# Designing a minibinder for a STAS/SEC14 protein

The target is a STAS/SEC14 domain-containing protein from Hymenobacter.

Target sequence: MILTLPAIRAQFLASPSLLRFQWNTTCTNPQAFRQGMDSVAQLIEQKNIRQALVDMNDLPSMGLDDQAWVATTWLPRVAKGAVQRVALVLPMHNMYNQLVVESLVRTERAFMNYDIQFFSNTAEAADWLLGDEPPMLAALHSEWPYSNTVSSALAS

Starting binder: SDDDLEVEVYYDDDTTTYIFDLRNGYTLEVVLDRETNTITMTLRDPDGDVEKSSTIVLPDFDDDEFSSILFFLIFFLIIAALAAFNQ

All structures and changes in binding here are predictions, not measurements.

## The binder's sheet and helix end

Trial 1. Binder M41, K52 and I56 lie along target S103 to F111, and A80 touches target I116. Do M41V, K52I, I56Y and A80Y favour or disfavour binding?

Result: They are predicted to do neither. Y56 and Y80 gain hydrogen bonds, but I52 loses one and V41 disengages, so the effects may cancel. The start remains the parent, the best design so far, which only an improvement replaces.

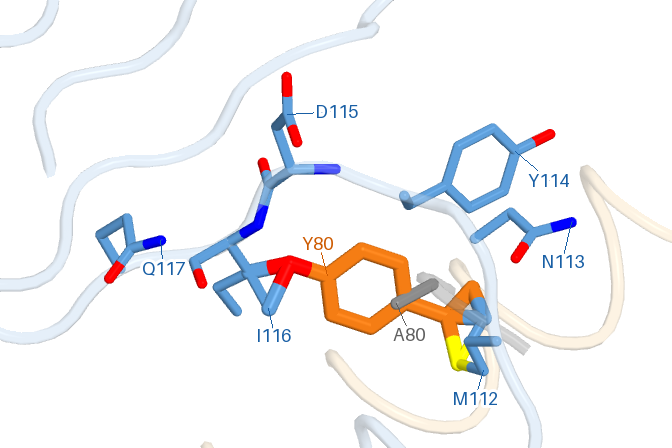
A80Y, old side chain gray and new orange, with target M112, D115 and I116 in blue. The close-ups each come from a single predicted structure, whose polar contacts are dashed; the description keeps to bonds found in a majority of the models.

Trial 2. Binder L5 touches target L75 and P76, I69 touches target P91, and A83 has no lasting partner. Do L5I, I69L and A83K improve the binder?

Result: It appears so; predicted binding strengthens, and this becomes the parent. L69 adds target M56, while K83 hydrogen-bonds to the backbone of target A79, G81 and V83. Lysine suits exposed carbonyls, though its contribution is not isolated.

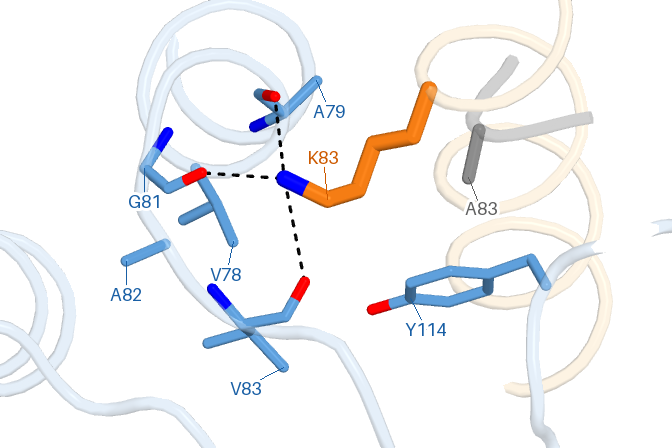
A83K with target A79, G81, V83 and Y114.

## The helix and the target's core

Trial 3. Binder V57 grazes target S103, F76 meets target V54, V86 and L88, and A80 meets target Y114 and I116. With V57L, F76L and A80L, does the binder hold on differently?

Result: Yes, its predicted hold loosens. L76 keeps only target L88, and L80 only target I116. Leucine may underfill the ring's pocket.

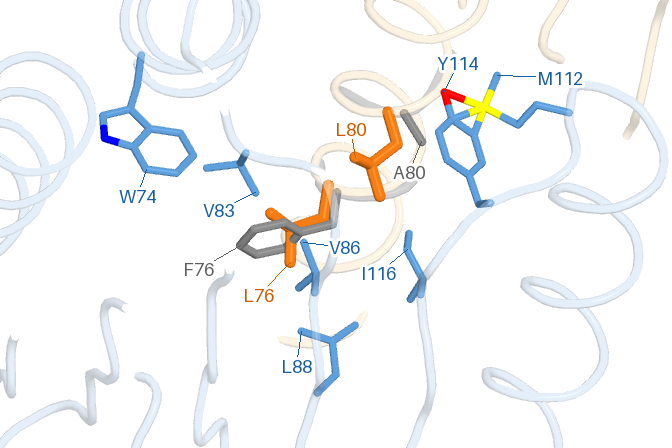
F76L and A80L with target V86, L88 and I116.

Trial 4. Binder D4 pairs with target K80, while V7, I79 and A80 touch target T72, L75 and Y114, respectively. What do D4N, V7T, I79V and A80D do to the complex?

Result: They weaken it in the model. The salt bridge becomes a hydrogen bond, and D80 sits near target E108, where like charges probably repel.

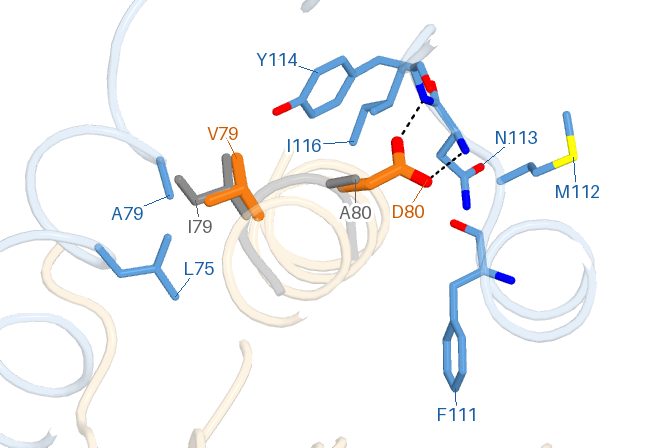
A80D and I79V with target A79, N113 and Y114.

Trial 5. Binder L73 nestles among target M56, L88, L90 and L104. Does L73K leave binding intact?

Result: No, it impairs predicted binding. Lysine retains only target L90, and burying its charge among hydrophobic residues is probably costly.

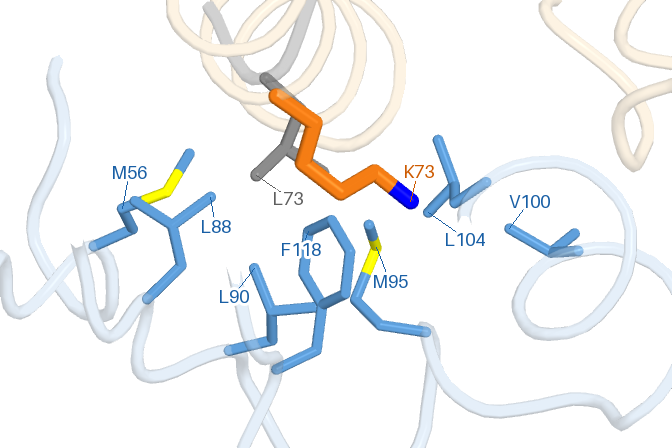
L73K with target M56, L88, L90 and L104.

Trial 6. Binder F72 and F76 reach core residues including target W23 and V54; M41 and I79 touch target F111 and A79, respectively. Do M41L, F72I, F76V and I79L favour or disfavour binding?

Result: Neither, by prediction. I72 now meets target L90 and P91, and V76 meets target F118. Repacking may offset the lost rings.

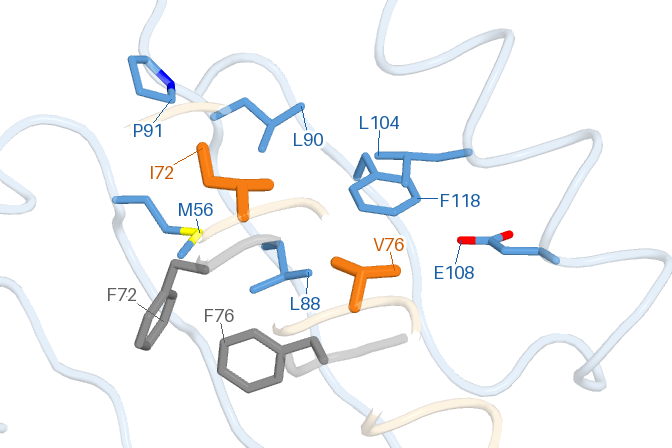
F72I and F76V with target L88, L90, P91 and F118.

Trial 7. Binder D4 pairs with target K80, L28 touches target F111, and L73 and F76 share target L88. With D4W, L28W, L73D and F76K, does the binder hold on differently?

Result: Yes, its predicted hold is far weaker, and no reliable bound arrangement emerges. Two charges facing the hydrophobic core are a plausible cause.

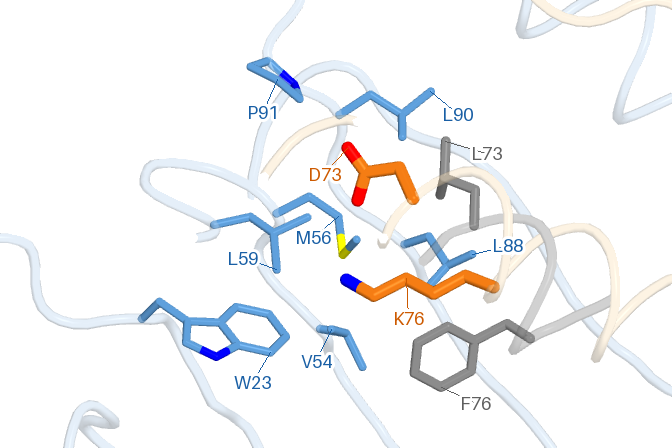
F76K and L73D laid onto the parent's pose, with target V54, M56 and L88.

Trial 8. Binder S68 hydrogen-bonds to target M62's backbone, F71 touches target Q67, and F76 meets target V54, V86 and L88. Do S68V, F71T and F76L improve the binder?

Result: It appears not; computed binding worsens. V68 lacks the hydrogen-bonding hydroxyl, and L76 again keeps only target L88. Either loss could matter.

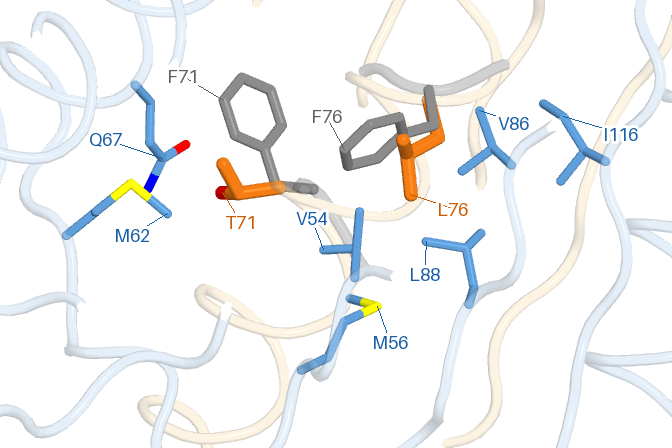
F76L and F71T with target M62, Q67 and L88.

Trial 9. Binder F75 lies against target M62, Q67, V70, A71 and L75. What does F75G do to the complex?

Result: It strengthens the modelled complex and is carried forward. Glycine only brushes target L75, but binder F71 gains target M62 and V70, and binder F72 gains target W74. Removing one ring may let its neighbours settle.

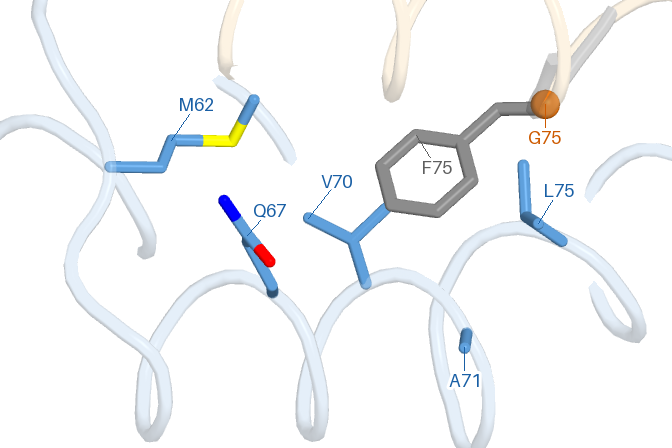
F75G with target M62, V70 and L75.

Trial 10. Binder S54 hydrogen-bonds to target T107, L69 touches target M56 and P91, and F72 and F76 fill the core. Do S54A, L69V, F72I and F76V leave binding intact?

Result: No, predicted binding suffers. The hydrogen bond disappears, as do the rings' contacts with target W23, M37, V54 and W74. Trial 6 tolerates the same ring replacements, perhaps because binder F75 is still present there.

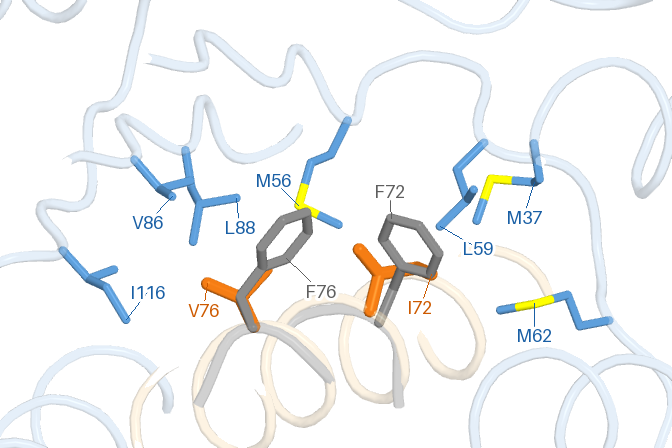
F72I and F76V with target M37, M56, V86 and L88.

## The rim of the interface

Trial 11. Binder V7 touches target T72, K52 hydrogen-bonds to target A110's backbone, and Y11 and S53 make glancing contacts. Do V7Y, Y11V, K52Y and S53F favour or disfavour binding?

Result: They strongly disfavour predicted binding. The binder cannot be placed reliably, so contacts offer no explanation.

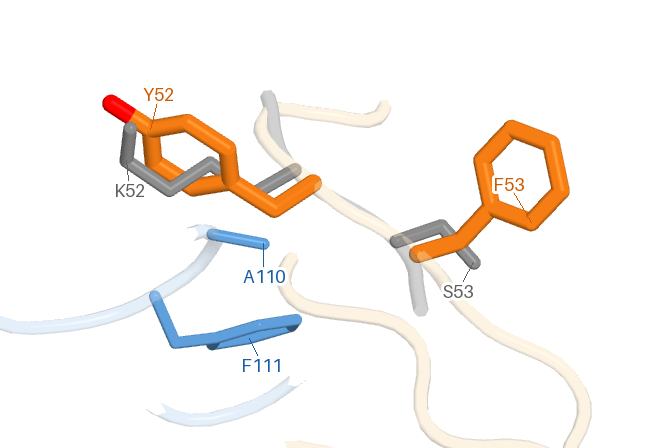
K52Y and S53F laid onto the parent's pose, with target A110 and F111.

Trial 12. Binder I5 touches target P76, I56 touches target S103 and T107, and K83 grips the backbone around target G81. With I5L, I56F and K83R, does the binder hold on differently?

Result: Yes, it is expected to hold less well. R83 keeps the hydrogen bonds but loses packing against target A79 and Y114. Bulky F56 may also push binder S54 off target T107.

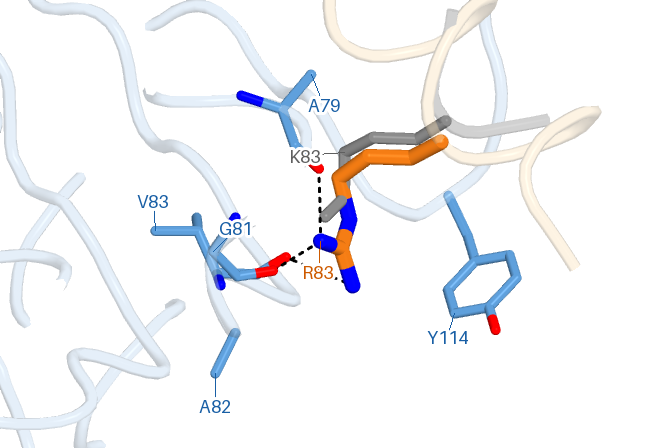
K83R with target A79, G81, V83 and Y114.

Trial 13. Binder V7, I56, S68 and A80 have partners including target T72, T107, M62 and Y114, respectively. Do V7A, I56L, S68N and A80G improve the binder?

Result: It appears so; predicted binding improves, giving a new parent. L56 reaches target L104, while N68 and G80 hydrogen-bond to the backbone of target P60 and N113, respectively. Glycine may permit a closer approach, but no single mutation can be credited.

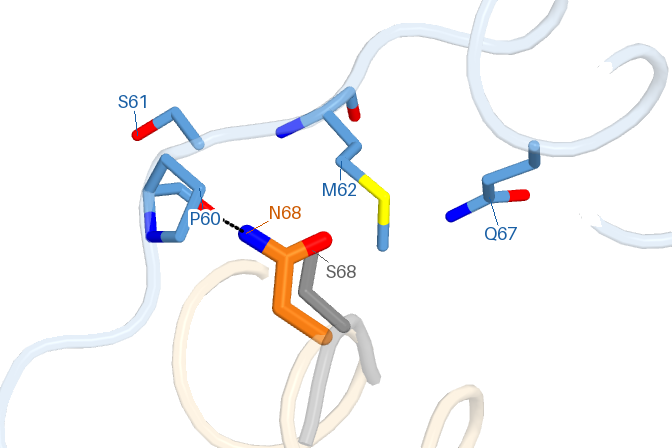
S68N with target P60, S61 and M62.

## The helix and its flanking contacts

Trial 14. Binder F76 occupies the core, I79 touches target L75, V78, A79 and Y114, and A81 and A84 meet target F111 and N113. What do F76P, I79T, A81L and A84L do to the complex?

Result: They weaken it greatly in the model. P76 loses target V54, T79 keeps only target A79, and L84 disengages. Proline probably also strains the helix.

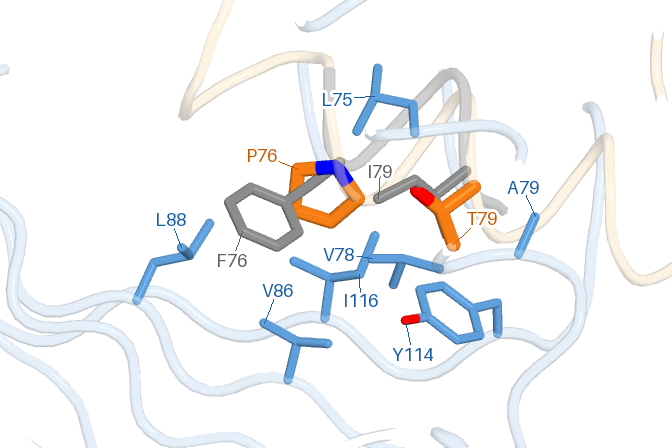
F76P and I79T with target A79, V86 and L88.

Trial 15. Binder Y11 grazes target L64, P59 touches target Y96 and V100, L69 touches target M56 and L59, and G80 bonds to target N113. Do Y11F, P59D, L69Q and G80S leave binding intact?

Result: No, they impair computed binding. Q69 gains a hydrogen bond to target M56's backbone, but D59 loses its partners. Polar groups may suit these largely hydrophobic patches poorly.

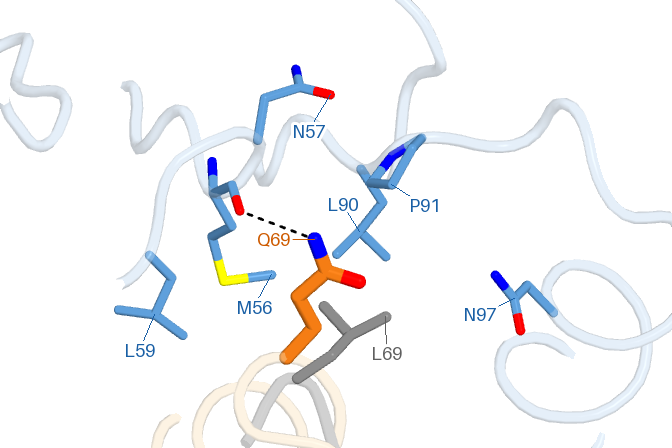
L69Q with target M56, L90 and P91.

Trial 16. Binder M41 and S54 contact target E108 and F111, F71 covers target M62, Q67 and V70, and G80 bonds to target N113. Do M41N, S54K, F71N and G80W favour or disfavour binding?

Result: They strongly disfavour it in the prediction. N71 keeps only target Q67, and W80 trades the backbone bond for packing around target V83. Lost ring contacts and crowding may both contribute.

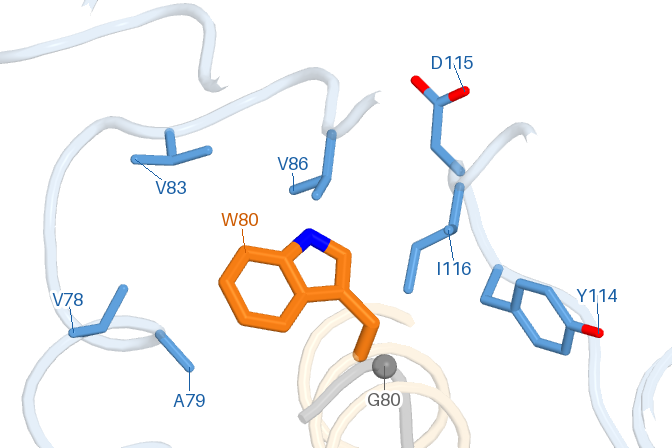
G80W with target V78, V83, V86 and I116.

Trial 17. Binder L82 rests on target A79. With L82M, does the binder hold on differently?

Result: Yes, its predicted hold weakens. Methionine adds target L75 and P76, but binder K83 loses its hydrogen bond to target A79. The extra reach may disturb more useful contacts.

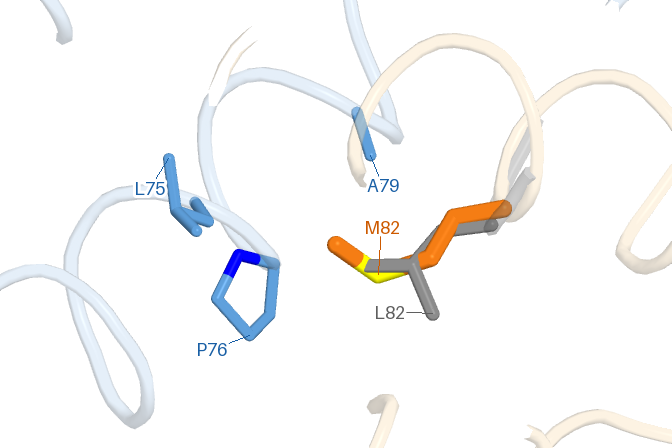
L82M with target L75, P76 and A79.

Trial 18. Binder F20 touches target P76, L56 touches target L104 and T107, and L73 touches target L90 and V101. Do F20Y, L56I and L73A improve the binder?

Result: It appears not; predicted binding is about the same, and the parent stays. Y20 hydrogen-bonds to target A71's backbone, perhaps offsetting A73's scant packing.

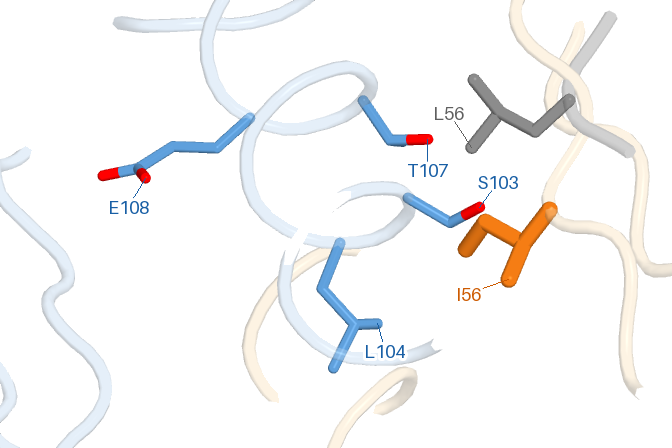
L56I with target S103, L104 and T107.

## The whole interface

The best design comes from trial 13 and is predicted to bind far better than the start. It carries L5I, V7A, I56L, S68N, I69L, F75G, A80G and A83K.

Final binder: SDDDIEAEVYYDDDTTTYIFDLRNGYTLEVVLDRETNTITMTLRDPDGDVEKSSTLVLPDFDDDEFSNLLFFLIGFLIIGALKAFNQ

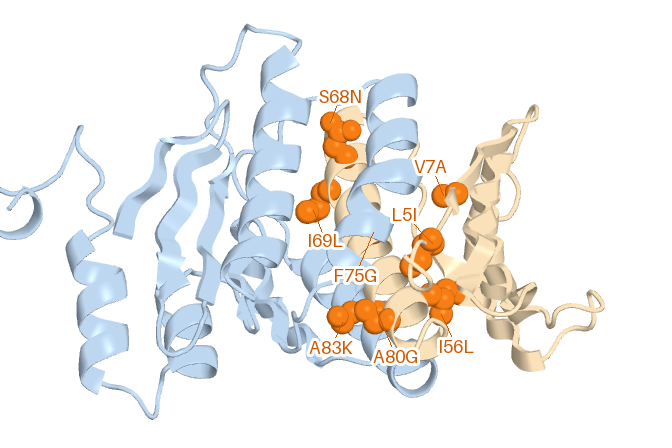
The final complex, target pale blue and binder pale orange, with side chains changed from the start as orange spheres.

The predictions favour a binder helix that presents hydrophobic L69, F71, F72, L73, F76 and I79 to the target's core and its borders. More bulk is not always better: glycine outperforms phenylalanine at binder position 75, and the best design also has glycine at 80.

Polar side chains fit at the edges, where binder N68 and K83 bond to target backbone and D4 pairs with target K80. On the binder's sheet, M41, K52, S54 and L56 cover the target helix from L104 to F111.

The predictions argue against lysine at binder position 73 and methionine at 82. Less directly, combined mutations warn against charge or proline at 76, aspartate or tryptophan at 80, and polar replacements at 59, 69, 71 and 79.